# Nanobody design against a DUF7683 domain

The site on this DUF7683 domain-containing protein from Mycobacteriaceae mixes acidic side chains with aromatic and aliphatic ones across its strands and loops. A binder has to cover the nonpolar surface without burying neighbouring carboxylates away from water or polar partners.

Target sequence: MWQLEGYNAKTEDLECEIPLPQLDSSGVRQILHIDDDQPIEPFLFEANDPATLNQLLSFSDESINVEPSLTYFLAFSSD

Starting nanobody: EVQLVESGGGVVQPGGSLRLSCVASRITKSLPYMAWYRQTPGNQRDWLATITYKGGKYYADSVKGRFTVSRDNAKNTVYLQMNSLRPEDTALYYCRDLRFGYWGQGTLVTVSS

Structure prediction before any mutation:
Amino acid sequence: MWQLEGYNAKTEDLECEIPLPQLDSSGVRQILHIDDDQPIEPFLFEANDPATLNQLLSFSDESINVEPSLTYFLAFSSD
Amino acid sequence: EVQLVESGGGVVQPGGSLRLSCVASRITKSLPYMAWYRQTPGNQRDWLATITYKGGKYYADSVKGRFTVSRDNAKNTVYLQMNSLRPEDTALYYCRDLRFGYWGQGTLVTVSS
């Protein structure tokens, strides 16, 4: 399952996880403009551009307030 | 900032095994997204394996089934177990923090025929 992860920019600690249950890997490739021949699940993608972040948040089941002090990454959680 | 130090490289015969270690200088947190890369002279660093925050493990096709990535959070250490080594595995091996892009200095692996 894809999720947004917010990190403290100074301590580098993970401070929040926002599940994106409506987002699949095809959607990630479309939003981030990633070709089909590149693996995506093994990597993190910076998601701090406001338009990109808001688009990703639309795949959350909940209304989420963005914390401006955090650095956000899109990551695949393989539980 | 995290400093990464790789170790465990050396000379081994084809078919042999080596275990690489990557130790982080800061003990106060886990290493949630760590990857191994390798580089031959004149070439880009090639991705080999990733271990994720929740224990997902991913491998490049060239090493799948031969290499295993693992982690010991108590020691702030990530490992790469390399089995069935081949001469084409000869390279400088690096670990990387995928979040903020930190690199280690590398450890040399030589597989001599």
């Amino acid at each position: 399952m894809w999720q947004l992860e917010g990190y403290n920019a100074k301590t580098e600690d993970l401070e929040c996880e926002i599940p994106l249950p409506q987002l699949d890997s095809s959607g990630v490739r479309q939003i981030l403009h990633i070709d089909d021949d590149q693996p995506i699940e093994p990597f993190l993608f910076e998601a701090n551009d406001p338009a990109t972040l808001n688009q990703l948040l639309s795949f959350s089941d909940e209304s989420i307030n963005v914390e401006p002090s955090l650095t956000y990454f899109l990551a695949f959680s393989s539980d | 900032e995290v400093q990464l130090v790789e170790s465990g490289g050396g000379v081994v015969q084809p078919g042999g095994s080596l275990r690489l270690s990557c130790v982080a200088s800061r003990i106060t947190k886990s290493l949630p997204y760590m990857a191994w890369y390798r580089q031959t002279p004149g070439n880009q660093r090639d991705w080999l394996a990733t271990i994720t925050y929740k224990g997902g493990k991913y491998y490049a096709d060239s090493v799948k089934g031969r290499f295993t990535v693992s982690r010991d959070n108590a020691k702030n250490t990530v490992y790469l177990q390399m089995n069935s080594l081949r001469p084409e595995d000869t390279a400088l091996y690096y670990c990387r923090d995928l979040r903020f892009g930190y690199w280690g200095q590398g450890t040399l692996v030589t597989v001599s025929s």

All structures and outcomes here were predicted computationally, and none was tested experimentally. Numbering runs sequentially along each chain, without an antibody scheme, and residues belong to the binder unless marked as the target's. Each step mutated the incumbent, the best design up to that point.

## Step 1: S to G at position 30

S30 in CDR1 had no steady contact with the target. Predicted affinity was essentially unchanged, and the starting design stayed. Glycine made no contact either.

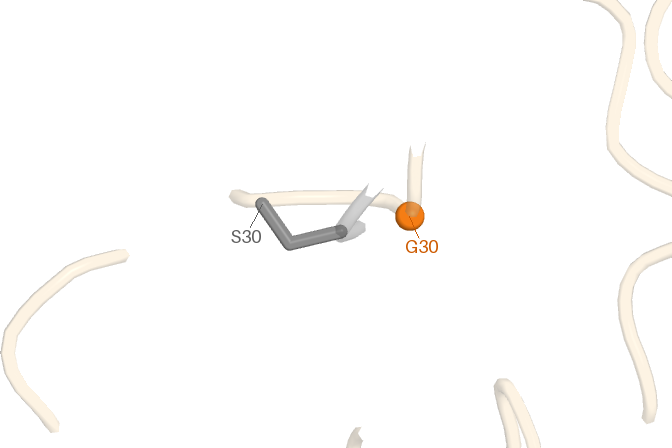
S to G at position 30, with no target residue close enough to draw; close-ups show old side chains gray, new ones orange and target residues blue. Each close-up shows one of several predicted models, with close polar atoms joined by dashes; the text counts only contacts that most of the models share.

## Step 2: R to V at position 26, L to Y at 98, R to N at 99, F to Y at 100

R26 in CDR1 bonded to target T11 and E12. In CDR3, L98 touched target F43, while R99 and F100 together covered target Y7, E12, L44 and F73. Predicted affinity fell sharply. The variant could not be placed reliably, so contacts cannot explain the loss.

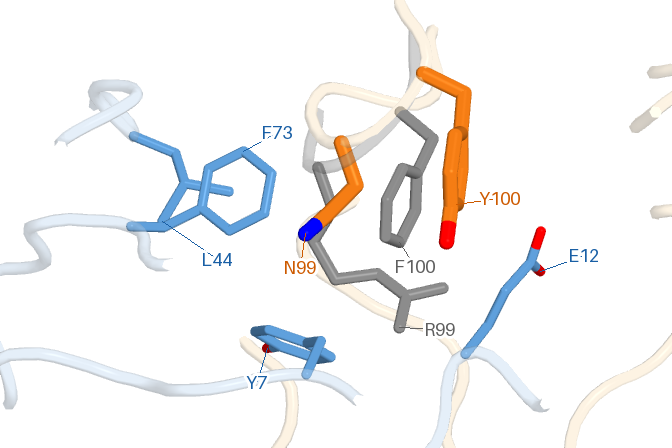
R to N at 99 and F to Y at 100, with target Y7, E12, L44 and F73.

## Step 3: R to H at position 26, Y to L at 33, L to K at 98

Y33 in CDR1 hydrogen-bonded to target E5 and lay against target L44 and A75; R26 and L98 had the contacts just described. This was a far poorer predicted binder, again without a reliable placement. Losing the ring or bringing charge near target F43 may have contributed.

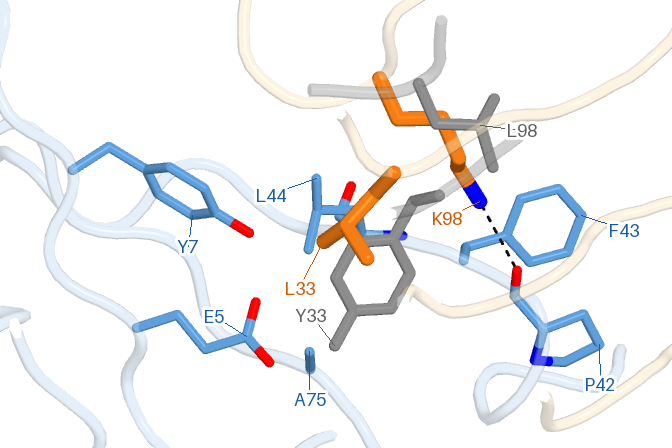
Y to L at 33 and L to K at 98, with target E5, F43, L44 and A75.

## Step 4: R to H at position 26, Y to F at 33, K to Q at 54

R26, Y33 and CDR2's K54 partnered target E12, E5 and E17, respectively. The combination was expected to hurt. F33 still touched target L44 and A75, and Q54 bonded to target S77, but all three carboxylate interactions disappeared. New hydrogen bonds elsewhere apparently did not compensate.

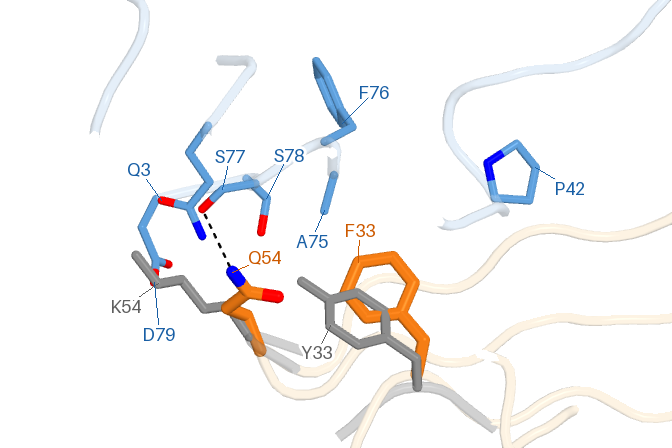
Y to F at 33 and K to Q at 54, with target A75 and S77.

## Step 5: K to S at position 29, Y to F at 58, F to L at 100

K29 in CDR1 bonded to the target's T11 backbone, Y58 in CDR2 rested on target E41 and P42, and F100 touched target E12 and F73. Predicted affinity increased, making this the incumbent. S29 bonded to target D13, F58 added target F76, and L100 only grazed target E12, which gained a salt bridge with R99 and lost Y102. No single mutation could be credited.

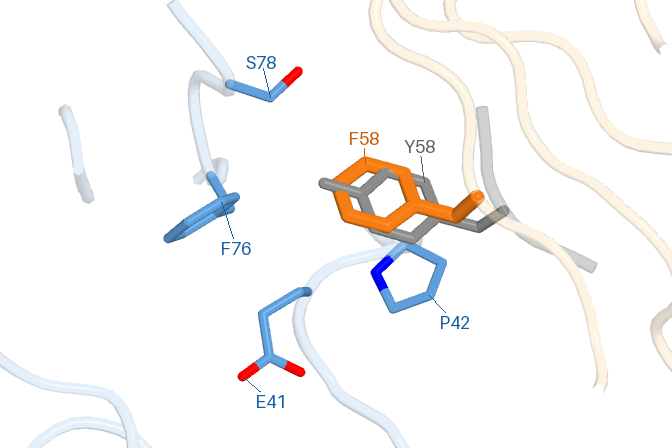
Y to F at position 58, with target E41, P42 and F76.

## Step 6: P to Y at position 32

P32 in CDR1 had no lasting target contact. The variant was a better predicted binder and was carried forward. Y32 lay against target Y7 and L14 and hydrogen-bonded to the latter's backbone. Tyrosine probably suited this spot by covering nonpolar surface while also satisfying an exposed backbone group.

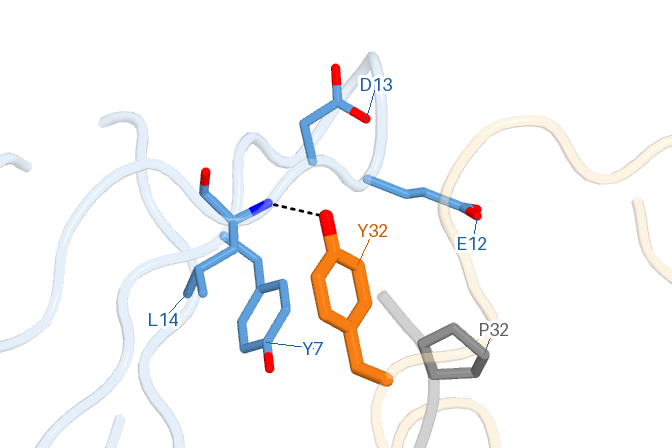
P to Y at position 32, with target Y7 and L14.

## Step 7: S to A at position 29, Y to R at 32, F to H at 58, R to Y at 99

S29 brushed the target's T11–D13 loop, Y32 and R99 shared target Y7, and F58 covered target E41, P42 and F76. Predicted affinity dropped steeply. Much of the packing survived, but R32 bonded to the target backbone at E12 instead of L14, and Y53 lost its bonds to target Q3, E5 and E17. The damage may have been partly indirect.

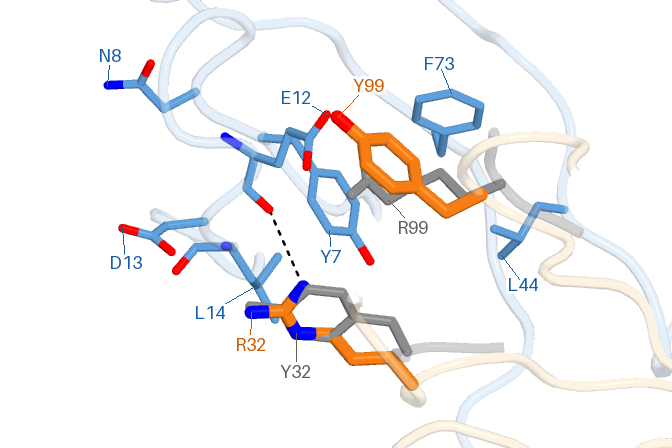
R to Y at 99 and Y to R at 32, with target Y7, E12, L14 and F73.

## Step 8: S to G at position 30

S30 still lacked a target partner. The mutation again made no appreciable predicted difference and was set aside. G30 stayed out of contact, although S29 settled against target E12.

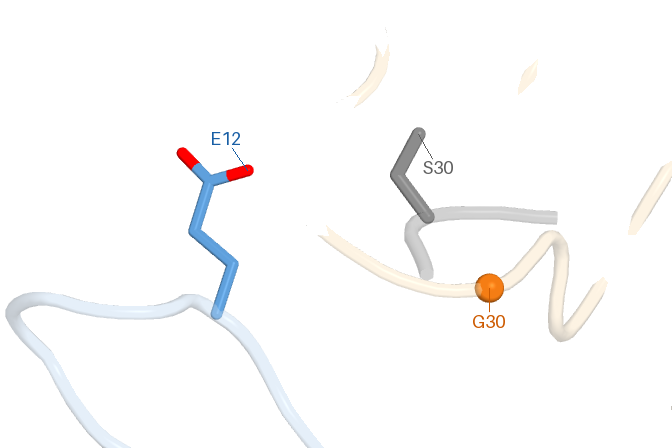
S to G at position 30, with target E12.

## Step 9: T to D at position 52, G to L at 55, G to L at 56, K to T at 57

Among these CDR2 residues, only G56 reached the target, grazing its S78. The set was expected to help and entered the incumbent. L56 lay across target F76 and S77, D52 skimmed target F76, and L55 and T57 made no steady contact. Added nonpolar burial by L56 is a plausible cause, though it was not isolated.

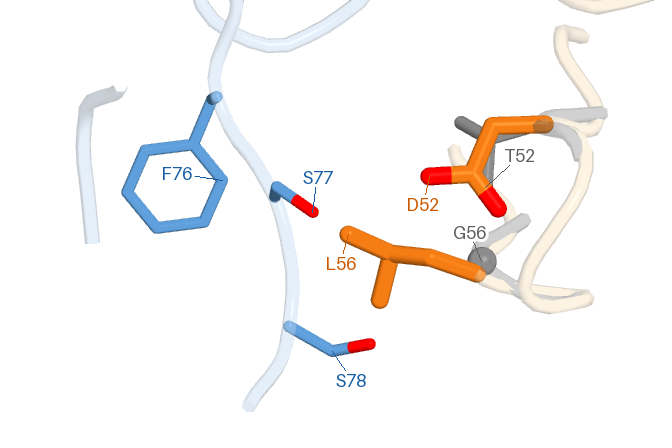
G to L at 56 and T to D at 52, with target F76, S77 and S78.

## Step 10: S to T at position 29

S29 now touched target E12 and D13 and bonded to the former's backbone. Predicted affinity held level, and serine stayed. T29 lost these contacts, suggesting that they contributed little.

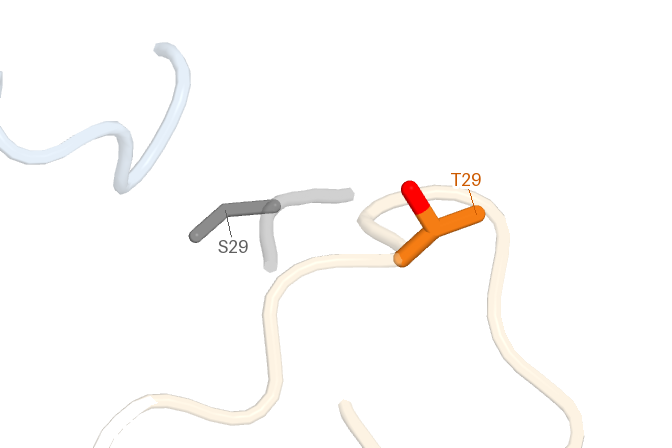
S to T at position 29, with the old binder laid onto the new pose and no target residue near enough to draw.

## Step 11: S to Y at position 29, F to Y at 58, L to G at 100

S29 and L100 both touched target E12, and F58 covered target E41, P42 and F76. A much poorer predicted binder resulted. Y29 touched target E12 without the hydrogen bond, Y58 kept the same partners, and G100 had none. These modest changes do not explain so large a loss, although glycine may have loosened CDR3.

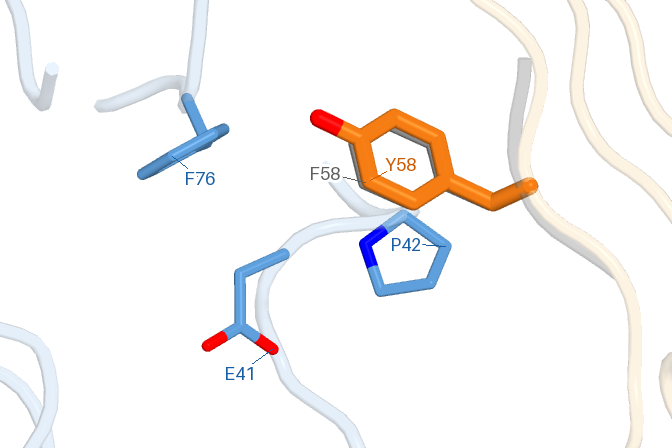
F to Y at position 58, with target E41, P42 and F76.

## Step 12: R to H at position 99

R99 lay against target Y7, L44 and F73 and bonded to the target's E12 backbone. The swap was predicted to be neutral, and arginine remained. H99 touched target Y7, E12 and F73 without that bond, so packing may matter more here than hydrogen bonding.

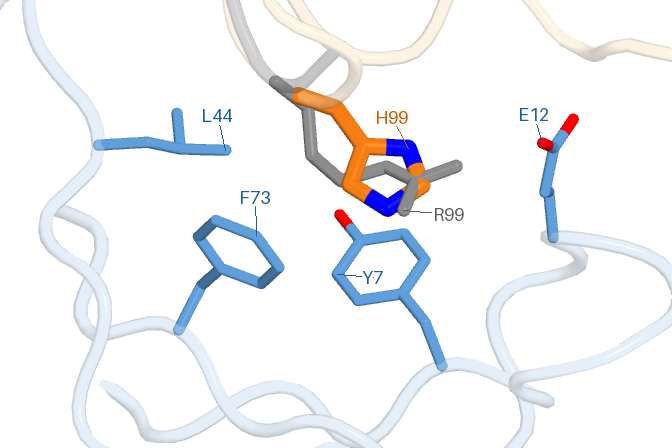
R to H at position 99, with target Y7, E12, L44 and F73.

## Step 13: L to Q at position 100

L100 rested against target E12. Predicted affinity scarcely moved, leaving the incumbent in place. Q100 only brushed that glutamate, suggesting that this position did not need a hydrophobic side chain.

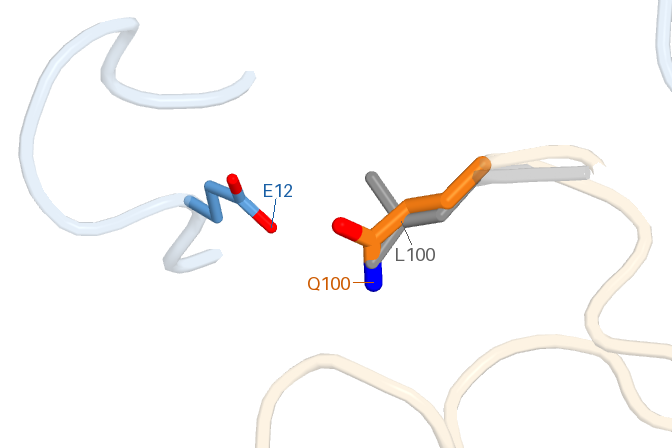
L to Q at position 100, with target E12.

## Step 14: K to L at position 54

K54 formed a salt bridge with target E17 and a hydrogen bond with target S77. Predicted affinity decreased. L54 made neither bond and merely grazed target S77 and S78. Since leucine cannot pair with a carboxylate, the missing charge was a likely cause.

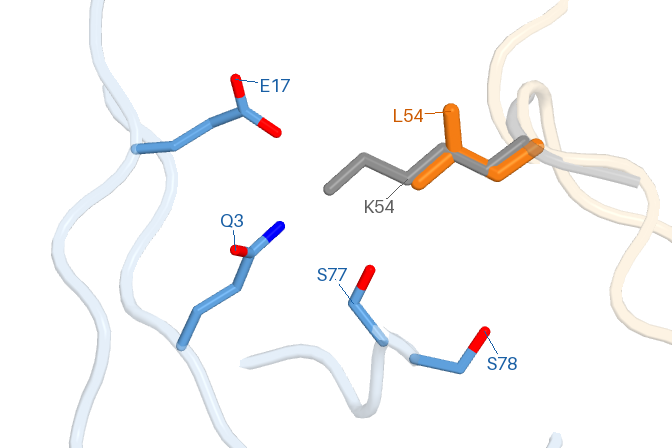
K to L at position 54, with target E17, S77 and S78.

## Step 15: S to V at position 30, Y to K at 32, K to Y at 54, R to W at 99

S30 skimmed target D13, Y32 covered target Y7 and L14, K54 paired with target E17, and R99 lay on target Y7, L44 and F73. Together the mutations were expected to hurt badly. V30 made no contact, K32 formed salt bridges with target E5 and E17, Y54 touched target D79, and W99 kept the packing. The new charge pairs apparently could not replace the contacts lost at positions 32, 53 and 54.

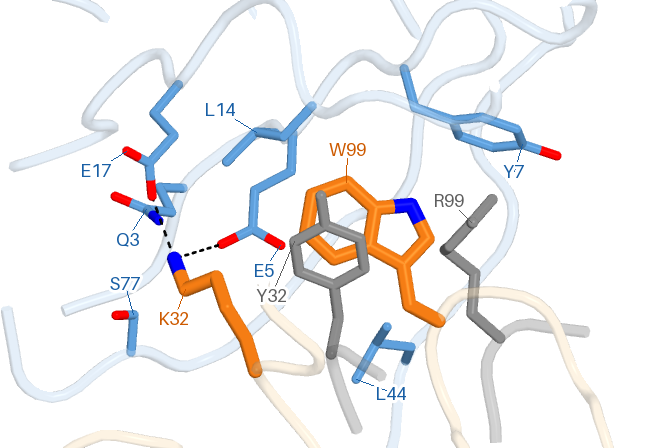
R to W at 99 and Y to K at 32, with target E5, Y7, L14, E17 and L44.

## Step 16: S to G at position 29, S to R at 30, L to I at 31, D to N at 52

S29 and S30 met the target's E12–D13 segment, L31 had no partner, and D52 grazed target F76. Predicted binding was comparable, and the incumbent stood. G29 and R30 touched the target only lightly, I31 stayed clear, and N52 bonded to the target's S77 backbone. K54 lost its own bond to that serine, hinting that its salt bridge mattered more.

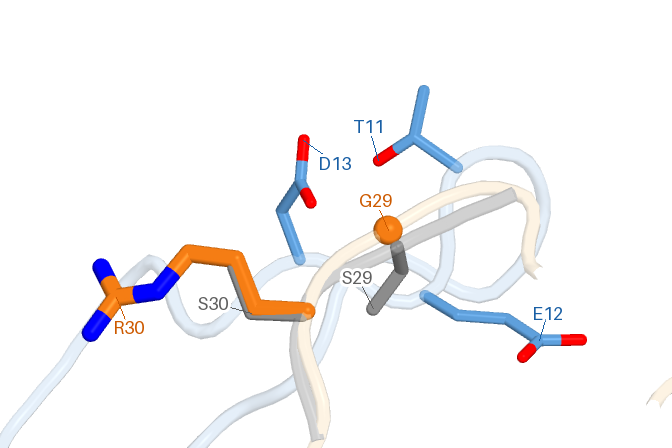
S to G at 29 and S to R at 30, with target T11, E12 and D13.

## Step 17: Y to L at position 32, T to M at 50, Y to P at 53

Y32 covered target Y7 and L14. In CDR2, T50 bonded to the target's P42 backbone, and Y53 to target Q3, E5 and E17. Predicted affinity decreased greatly. L32 and M50 retained only packing, on target Y7 and P42 respectively, while P53 lost contact and K54 lost its salt bridge. Stripping out so many polar interactions probably drove the decline.

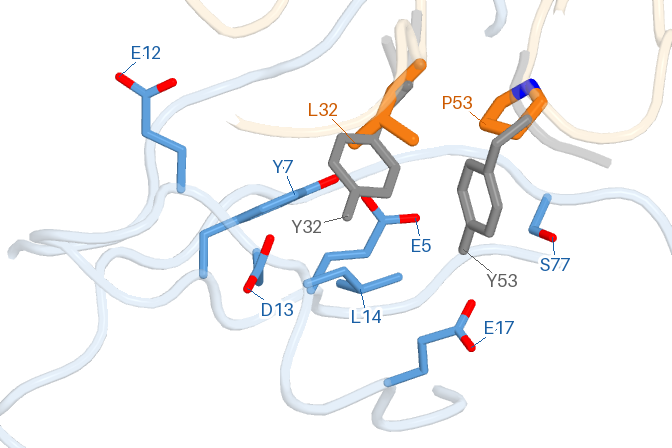
Y to L at 32 and Y to P at 53, with target E5, Y7, L14 and E17.

## Step 18: S to G at position 29

S29 lay against target E12 and D13, with a bond to the backbone. Removing its side chain was expected neither to help nor to hurt, and serine was kept. G29 only skimmed target T11 and D13, again suggesting that the bond was dispensable.

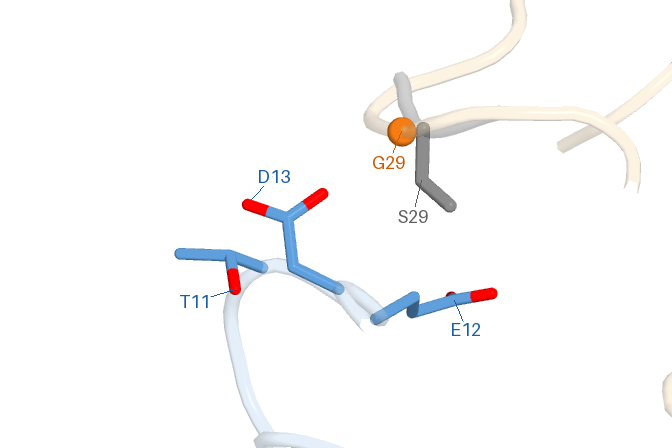
S to G at position 29, with target T11, E12 and D13.

## Step 19: D to T at position 52, Y to D at 53, R to K at 99

D52 brushed target F76, Y53 bonded to target Q3, E5 and E17, and R99 engaged target Y7, E12, L44 and F73. The variant was a far weaker predicted binder. K99 reproduced arginine's contacts, but T52 and D53 made none, and Y33 lost target E5. Repulsion between D53 and the target's glutamates is a reasonable suspect.

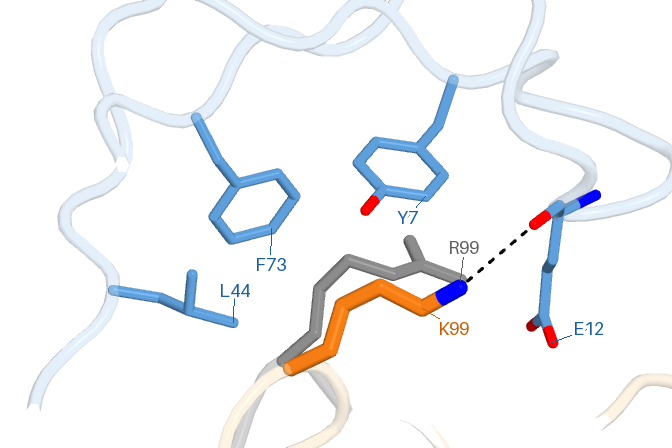
R to K at position 99, with target Y7, E12, L44 and F73.

## The final design and what the predictions favor

The best design came from step 9 and was a far better predicted binder than the start. It carried S29, F58 and L100 from step 5, Y32 from step 6, and D52, L55, L56 and T57 from step 9.

Final sequence: EVQLVESGGGVVQPGGSLRLSCVASRITSSLYYMAWYRQTPGNQRDWLATIDYKLLTFYADSVKGRFTVSRDNAKNTVYLQMNSLRPEDTALYYCRDLRLGYWGQGTLVTVSS

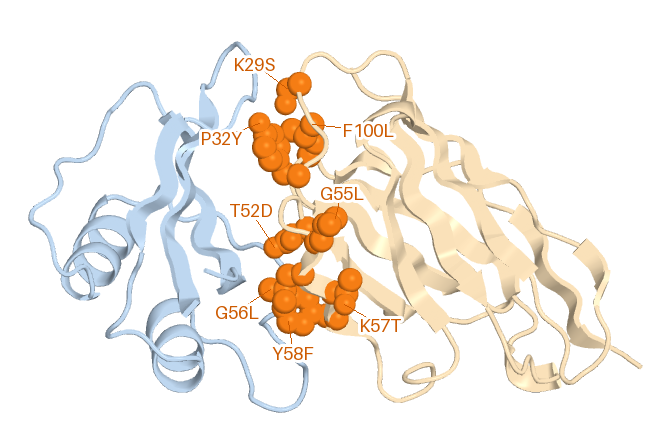
The final complex, with the target pale blue, the binder pale orange and side chains that differ from the start as orange spheres.

The predictions favor tyrosines where the target mixes polar and nonpolar groups: Y32 on target Y7 and L14, Y33 on target E5, L44 and A75, and Y53 among target Q3, E5, L14 and E17. They also favor lysine at 54, opposite target E17. Single mutations support Y32 and K54, whereas the case for Y33 and Y53 rests on combinations.

The favored interface also covers the target's P42–L44 loop with framework W47, T50, F58 and L98, and its F76 with L56 and F58. Position 99 should pack against target Y7 and F73, as both arginine and histidine did. Positions 29 and 30 tolerated small residues, and 100 accepted leucine or glutamine.

The predictions argue against removing the charge at 54. Less certainly, because these changes came in groups, they disfavor aliphatic or charged replacements for the three tyrosines, proline at 53, lysine or tyrosine at 98, and glycine at 100.